An antibody Fv against the thioesterase YbgC

The target was YbgC, a bacterial acyl-CoA thioester hydrolase. Its site comprised the amino-terminal segment, neighbouring strands and loops, the edge of a helix and the carboxyl terminus.

Target sequence: MNKNIIKKKIYYHDTDAGGVVYYANYLKYFEEGRTQYFETKGIFTEELLKEGIAFVVAKAEIEYKKPVRYKESIDIITGIEEIRNSSVVFYQEVFKGKNLCCRARIVVVCVNKNMKPIRIPEQIKKLWRALE

Starting antibody Fv: VH: EVQLVESGGGVVQPGGSLRLSCAVSGFNVSDYYMHWVRQAPGKGLDWVSLIDPDEGDTYYADSVKGRFTISRDSSKNSLYLQMNSLRTEDTALYYCAKERPSTQNIPINALDIWGQGTMVTVSS VL: DIQMTQSPSSLSASVGDRVTITCRASQSIRYDLNWYQQKPGKAPKLLIYVTSRLQSGVPSRFSGSGSGTDFTLTISSLQPEDFATYYCQQGRLLPFTFGPGTKVDIK

Backbone model:
Amino acid sequence: MNKNIIKKKIYYHDTDAGGVVYYANYLKYFEEGRTQYFETKGIFTEELLKEGIAFVVAKAEIEYKKPVRYKESIDIITGIEEIRNSSVVFYQEVFKGKNLCCRARIVVVCVNKNMKPIRIPEQIKKLWRALE
Amino acid sequence: EVQLVESGGGVVQPGGSLRLSCAVSGFNVSDYYMHWVRQAPGKGLDWVSLIDPDEGDTYYADSVKGRFTISRDSSKNSLYLQMNSLRTEDTALYYCAKERPSTQNIPINALDIWGQGTMVTVSS
Amino acid sequence: DIQMTQSPSSLSASVGDRVTITCRASQSIRYDLNWYQQKPGKAPKLLIYVTSRLQSGVPSRFSGSGSGTDFTLTISSLQPEDFATYYCQQGRLLPFTFGPGTKVDIK
């Protein structure tokens, strides 16, 4: 199990004046997808913070393919592309039915309280590799 | 017992029309993604069209857009393919197929149940 | 569109042989690769979905592996009923596309 899906319906607060999802909101949907991905693997942000561990976005590459409009339903898909020593590359997508609307490659870095990169704990890497 | 049975194939001249039917038993046609896939004689598989569950949004291969229409009728538990402006390259065995449902939040675009097909021949 | 290729286009093998079939995608499909078996005069049958997961009722001698652009189907010990044509299919993006097939014949 190397993918995770969140389903979402689009409401007015998601859209811009042109009636389509405001482009920056996709970053919020992707953050929700990554959080759910962690939690399905037993990894909880609030517990990591108590241990002085956080994951922060260092890079996001986003392609906007098709607009998404008010009252449309989307699938937000989250998977890991690559696990590195101190970072992980997520591959995330938004589909409306079978149509790809947005895709992203997001690099997330494991950091300490001083925002310095640290090695991802081996237990976390092991959980992410389980079931793929 | 799950079964898909296609019908409505035949021989037709270029520019003609045919309507294919797929009788569905063992599940409701509206509950799953349903597809049409074709196979020209001695050739491989060629995806044609799909219709989504519930809302009924439709999707087509570029080679058939504007000429073919996928539809379903829940009261008859049937899937249809209306084929207009037929061309010789549309000659194929046409399969009706059901998409395997996603499980455990894993998106799967695989076809787990197939009919035996109905032959469409477009020739002068 | 994502083009799928398969290698070899055909092969001859004996009962009991280990058979490996390769499928390649023109761009990354991550793990969204499905395998089908088709016997003459029959509809395709789903064998493996999402690279490596066996469909219900498929014998364990079938296995799949790969990621990205390169995938394999392996039959660990070929049986008489395994002589067929095998197709890969990408399930990543519309239009869903199939490989040209690999025919497995009796040696």
């Amino acid at each position: 199990m190397n993918k995770n899906i969140i389903k979402k319906k689009i409401y007015y607060h998601d859209t811009d004046a042109g009636g389509v999802v405001y482009y920056a909101n996709y970053l919020k949907y992707f953050e929700e997808g990554r959080t759910q991905y962690f939690e399905t693997k037993g990894i909880f942000t609030e517990e990591l913070l108590k241990e002085g561990i956080a994951f922060v976005v260092a890079k996001a590459e986003i392609e906007y393919k098709k607009p998404v409009r008010y009252k449309e339903s989307i699938d937000i898909i989250t998977g890991i592309e690559e696990i590195r020593n101190s970072s992980v590359v997520f591959y995330q997508e938004v589909f409306k039915g079978k149509n790809l609307c947005c895709r992203a490659r997001i690099v997330v870095v494991c950091v300490n309280k001083n925002m310095k990169p640290i090695r991802i704990p081996e237990q976390i890497k092991k959980l992410w590799r389980a079931l793929e | 017992e799950v079964q898909l049975v296609e019908s409505g194939g035949g021989v037709v001249q270029p520019g003609g029309s045919l309507r294919l039917s797929c009788a569905v038993s063992g599940f409701n046609v509206s509950d799953y993604y349903m597809h049409w896939v074709r196979q020209a004689p001695g050739k491989g598989l060629d995806w044609v069209s799909l219709i989504d569950p519930d809302e009924g949004d439709t999707y087509y291969a570029d080679s058939v857009k504007g000429r073919f229409t996928i539809s379903r009728d829940s009261s008859k538990n049937s899937l249809y393919l209306q084929m207009n402006s037929l061309r010789t390259e549309d000659t194929a065995l046409y399969y009706c197929a059901k998409e395997r449902p996603s499980t455990q939040n894993i998106p799967i675009n695989a076809l787990d149940i197939w009919g035996q097909g109905t032959m469409v021949t477009v020739s002068s | 569109d994502i083009q799928m290729t398969q290698s070899p286009s055909s092969l001859s093998a004996s009962v009991g042989d280990r058979v490996t079939i390769t499928c390649r995608a023109s761009q990354s499909i991550r793990y969204d690769l499905n395998w089908y078996q088709q016997k003459p005069g029959k509809a395709p049958k789903l064998l493996i979905y999402v690279t490596s997961r066996l469909q219900s009722g498929v014998p364990s001698r079938f296995s799949g592996s790969g990621s990205g652009t390169d995938f394999t189907l392996t039959i660990s010990s070929l049986q008489p009923e395994d002589f067929a044509t095998y197709y890969c299919q990408q399930g990543r993006l519309l239009p869903f596309t199939f490989g040209p097939g690999t025919k497995v014949d009796i040696k």

Residues are numbered sequentially along each chain; binder residues are marked heavy-chain or light-chain, and the others belong to the target. All structures and effects described here were computed rather than measured. Each mutant was made from, and compared with, the working design, meaning the best one so far.

The first mutant combined heavy-chain Y59F and P107D with light-chain L94Y. Heavy-chain Tyr59 had lain against Lys98 and hydrogen-bonded to its backbone, heavy-chain Pro107 had touched Lys3 and Ile5, and light-chain Leu94 had also flanked Lys98. The bottom line was much poorer predicted binding. No reliable pose emerged. Losing the tyrosine hydroxyl, crowding Lys98 or placing a charge beside Ile5 could each have contributed.

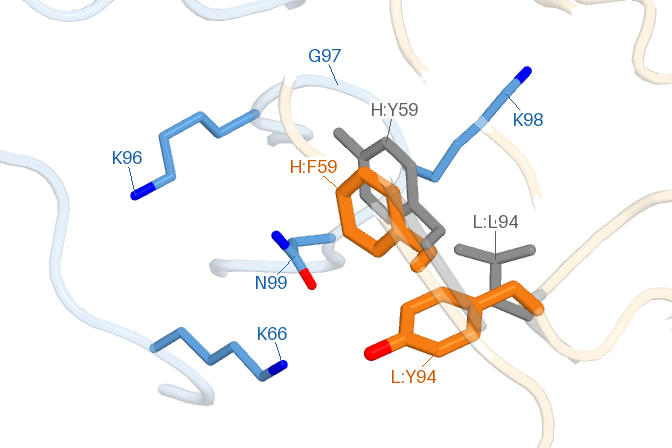
Heavy-chain Y59F and light-chain L94Y near target residues Lys96 to Asn99, with old side chains in gray, new ones in orange and the target in blue. The close-ups each come from a single predicted structure, whose polar contacts are dashed; only those that persist from model to model count as bonds in the text.

Heavy-chain Y33H and E99R replaced a tyrosine that rested against Lys98 and a glutamate that formed a salt bridge with it. In this mutant, the predicted hold on the target was far weaker. The complex could not be modelled with confidence. Arginine would face the lysine with a like charge, a plausible cause, although the histidine may have shared the blame.

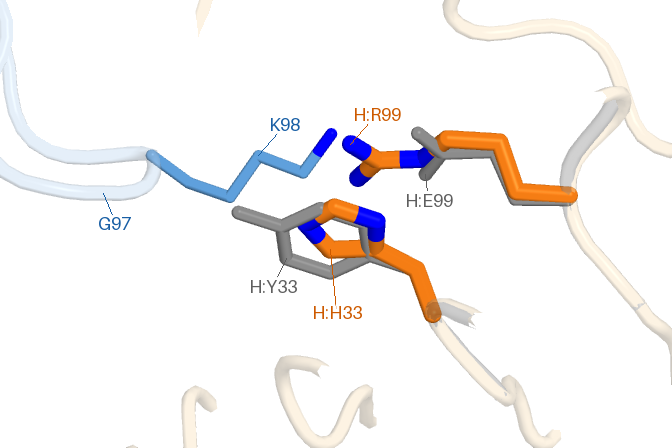
Heavy-chain Y33H and E99R beside Gly97 and Lys98, overlaid on the earlier design's pose.

Heavy-chain N105D was paired with light-chain R30Y. The asparagine had only grazed Lys3, Asn4, Ile5 and Gln36, while the arginine had leaned on Tyr91. On a first reading, the pair seemed to help predicted binding, and it entered the working design. The aspartate remained peripheral and the tyrosine made no steady contact, so the contacts did not explain the gain. A less positive binder may have suited the surroundings of Lys3.

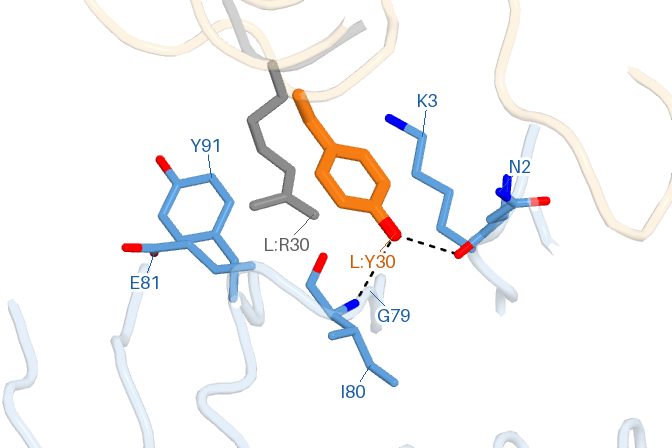
Light-chain R30Y near Lys3, Glu81 and Tyr91.

Heavy-chain N109K replaced an asparagine that hydrogen-bonded to Lys98. The predicted interaction suffered greatly, and no dependable pose was found. This single substitution probably exchanged a hydrogen-bond acceptor for a longer side chain that repelled the target's lysine.

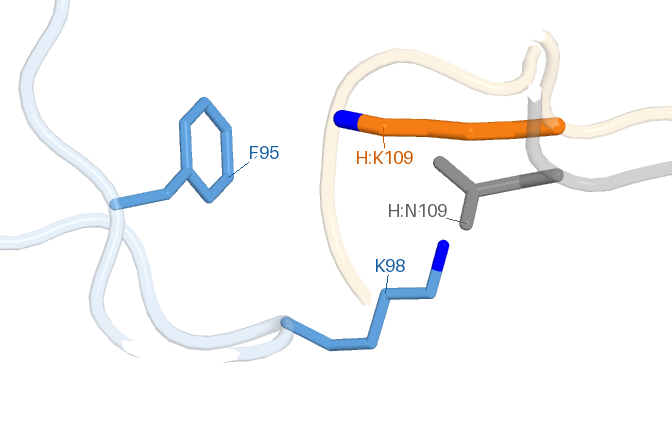
Heavy-chain N109K near Phe95 and Lys98.

Heavy-chain L50V and Y59T came with light-chain Y31W. The leucine had bordered Lys98, the heavy-chain tyrosine had held the Lys98 backbone and touched Asn99, and the light-chain tyrosine had just brushed Met1. With these substitutions present, the hold was expected to loosen greatly. The mutant had no credible pose. Shorter side chains may have opened the enclosure around Lys98, though the bulkier tryptophan could also have interfered.

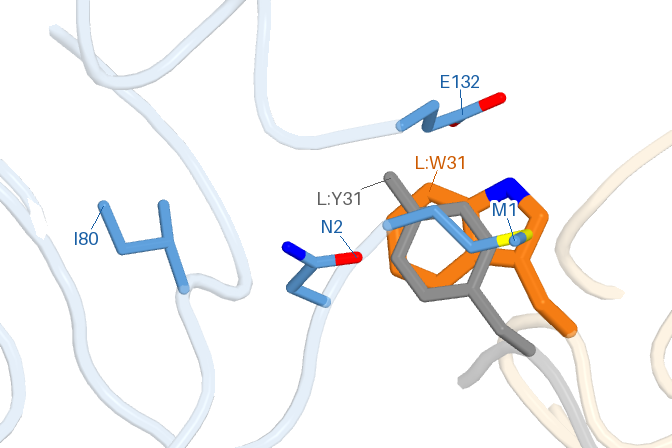
Light-chain Y31W near Met1, Asn2, Ile80 and Glu132.

Heavy-chain D105T and P107F were combined with light-chain R92H. The aspartate had made only glancing contacts, and the proline had sat against Lys3. The arginine had touched Tyr91 and formed a salt bridge with Glu93, but lay close to the like charge of Lys3. The predicted binding outlook was positive, and all three were carried forward.

The threonine met Asn4 and Thr40 and hydrogen-bonded to Glu132, while the phenylalanine covered Lys3, Ile5 and Ile77. The histidine kept Tyr91, giving up both the salt bridge and the repulsion. Heavy-chain Gln104 also gained a backbone-to-backbone hydrogen bond with Ile5. Fuller hydrophobic burial and relief of charge conflict were both plausible, but no substitution could be credited alone.

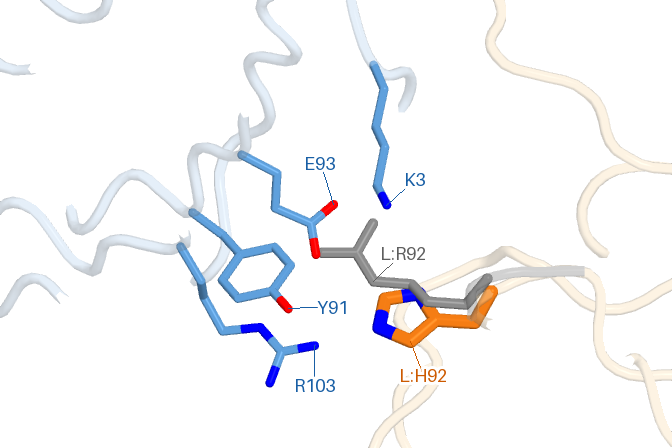
Light-chain R92H near the target's Lys3, Tyr91 and Glu93.

Light-chain Y30L changed a tyrosine that had by then settled against Lys3, Glu81 and Tyr91. The net result was improved predicted binding, and the leucine was kept. It retained Glu81 and Tyr91 but left Lys3. Heavy-chain Thr105 and light-chain Tyr31 gained hydrogen bonds with Asn2, while the bonds from heavy-chain Thr105 to Glu132 and from light-chain Arg53 to Asn2 disappeared. The smaller side chain may have let the target's amino terminus settle more comfortably.

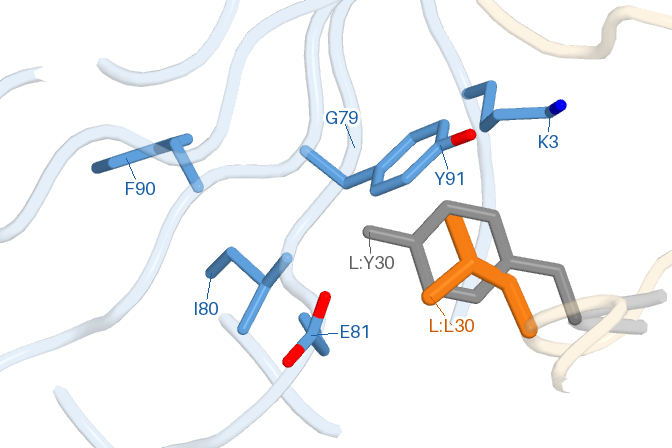
Light-chain Y30L near Lys3, Glu81 and Tyr91.

Heavy-chain Y33R accompanied light-chain Y31N. The first tyrosine had flanked Lys98; the second had lain along Met1, Asn2 and Lys3, hydrogen-bonding to the backbones of Asn2 and Ile80. In this mutant, the modelled hold was much weaker. Its position on the target was uncertain. Arginine would bring positive charge to Lys98, and asparagine would probably be too short to do the work of the light-chain ring.

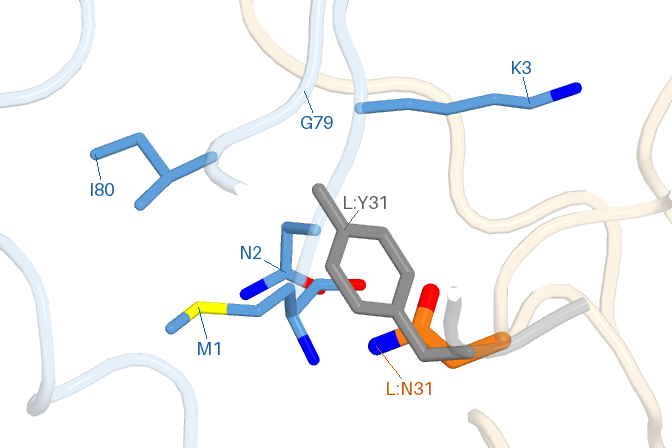
Light-chain Y31N near Met1, Asn2, Lys3 and Ile80.

Heavy-chain Q104R and I108V altered a glutamine that paired with the Ile5 backbone and touched Gln36, and an isoleucine with no lasting target contact. The pair appeared to help binding in the prediction and joined the working design. Arginine kept the same contacts, and valine likewise stayed clear of the target. The contacts left the gain unexplained, though an effect on the shape of the CDR-H3 loop was conceivable.

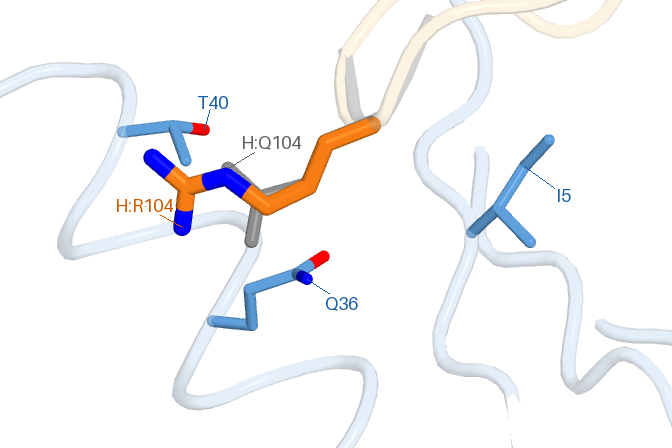
Heavy-chain Q104R near Ile5, Gln36 and Thr40.

Heavy-chain Y59Q and T105Y were joined by light-chain H92A. The tyrosine had gripped Lys98 and its backbone, the threonine had bonded to Asn2 and touched Asn4 and Thr40, and the histidine had rested on Tyr91. The computed interaction suffered, and the mutant was set aside. Glutamine merely brushed Asn99, the new tyrosine lost Asn4, and alanine only grazed Phe95. Light-chain Leu30 reached Lys3, but heavy-chain Arg104 left Gln36 and heavy-chain Ile106 lost its backbone pairing with Lys3. The decline probably reflected these scattered losses together.

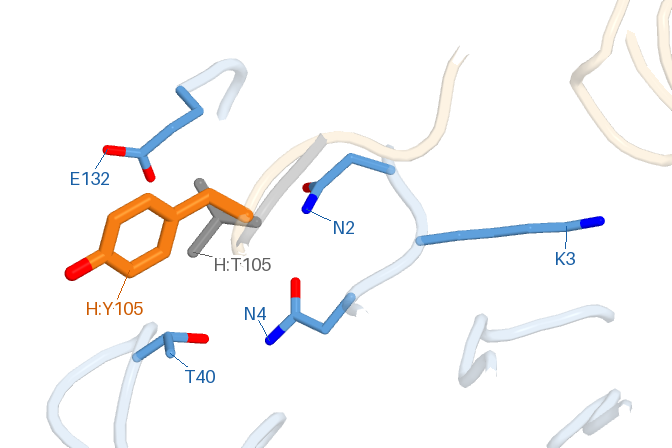
Heavy-chain T105Y near Asn2, Asn4, Thr40 and Glu132.

Heavy-chain F107L was combined with light-chain D32L and L93K. The phenylalanine had covered Lys3, Ile5 and Ile77 and paired with the Lys3 backbone, the aspartate had formed a salt bridge with Lys3, and the leucine had nestled against Phe95 and Leu100. Given these substitutions, the hold was predicted to slacken severely. No trustworthy pose resulted. A smaller hydrophobic group, a missing counter-charge and a lysine on a nonpolar patch were all possible causes.

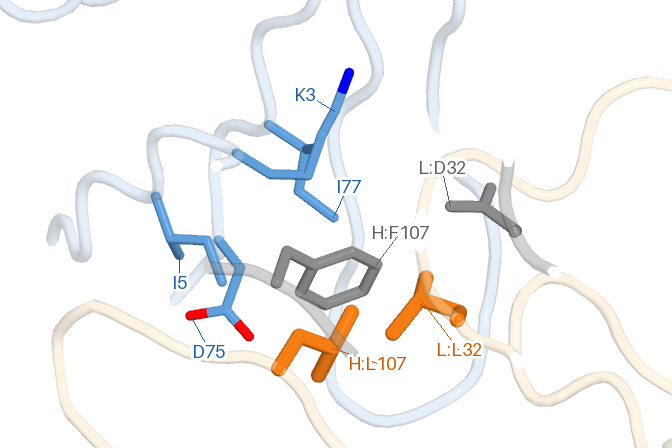
Heavy-chain F107L and light-chain D32L near Lys3, Ile5, Asp75 and Ile77.

Heavy-chain S102F replaced a serine that scarcely reached Ile5. The predicted outlook was strongly negative, with no convincing pose. So faint a contact could not explain this; the large ring may have crowded the interface or distorted CDR-H3.

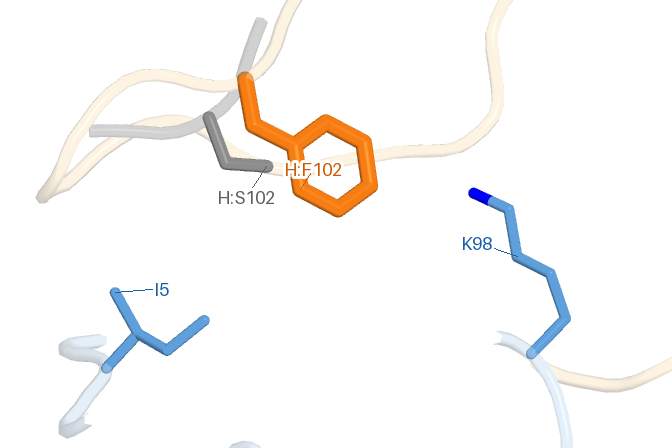
Heavy-chain S102F with Ile5 and Lys98.

Heavy-chain T103R changed the adjacent threonine, also at the fringe of Ile5. The upshot was far poorer predicted binding. The arginine itself still only skimmed Ile5. Elsewhere, heavy-chain Thr105 lost Asn2 and Asn4, and light-chain Tyr31 lost its bond to the Asn2 backbone. New contacts from heavy-chain Tyr59 to Asn99, heavy-chain Arg104 to Gln36 and light-chain Arg53 to Asn2 did not compensate. The harm was probably indirect, through a disturbed fit at the amino terminus.

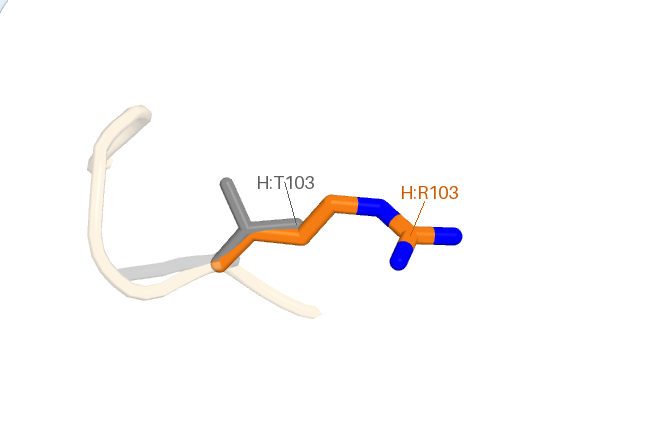
Heavy-chain T103R, with no target residue near enough to be drawn.

Light-chain Y31M and D32P replaced the tyrosine that held Met1 to Lys3 and the Ile80 backbone, and the aspartate paired with Lys3. In this mutant, the predicted hold was far weaker. The pose shifted, leaving methionine against Phe95 and proline without a stable partner. Light-chain Leu30 and His92 gained hydrogen bonds to Lys3 and Glu93, respectively, but heavy-chain Arg104 and Thr105 lost contacts. Removing both the ring and the charge probably released the amino-terminal segment.

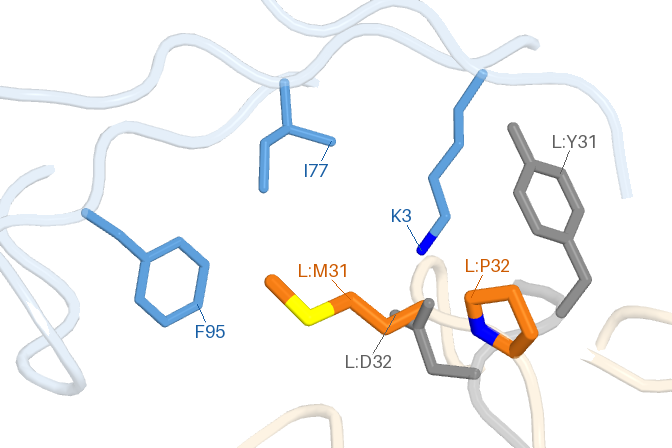
Light-chain Y31M and D32P near Lys3, Ile77 and Phe95, with the earlier binder overlaid on the mutant's pose.

The best design overall carried heavy-chain Q104R, N105T, P107F and I108V with light-chain R30L and R92H. Its interface was modelled with confidence, and its predicted binding was far better than that of the starting antibody.

Final design: VH: EVQLVESGGGVVQPGGSLRLSCAVSGFNVSDYYMHWVRQAPGKGLDWVSLIDPDEGDTYYADSVKGRFTISRDSSKNSLYLQMNSLRTEDTALYYCAKERPSTRTIFVNALDIWGQGTMVTVSS VL: DIQMTQSPSSLSASVGDRVTITCRASQSILYDLNWYQQKPGKAPKLLIYVTSRLQSGVPSRFSGSGSGTDFTLTISSLQPEDFATYYCQQGHLLPFTFGPGTKVDIK

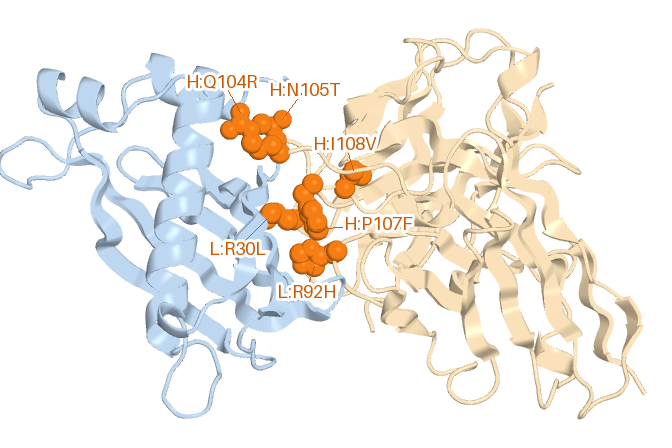
The final complex, with the target in pale blue, the binder in pale orange and the side chains that differ from the start as orange spheres.

The predictions favored a binder that held two target lysines. Lys98 called for an enclosure of aromatic and aliphatic side chains (heavy-chain Tyr33, Leu50 and Tyr59, and light-chain Leu94), with an acid and an amide (heavy-chain Glu99 and Asn109) to meet its charge. Lys3 and its neighbours suited light-chain Tyr31 and Asp32, together with backbone hydrogen bonds from heavy-chain residues 104 to 107. The favored designs also placed heavy-chain Phe107 over Ile5 and Ile77, light-chain Leu93 against Phe95 and Leu100, and light-chain Leu30 and His92 beside Tyr91. Many of these preferences rested on combined substitutions. The predictions argued against positive charge near either lysine, loss of the tyrosines around them, and large side chains at heavy-chain positions 102 and 103, however marginal those positions looked.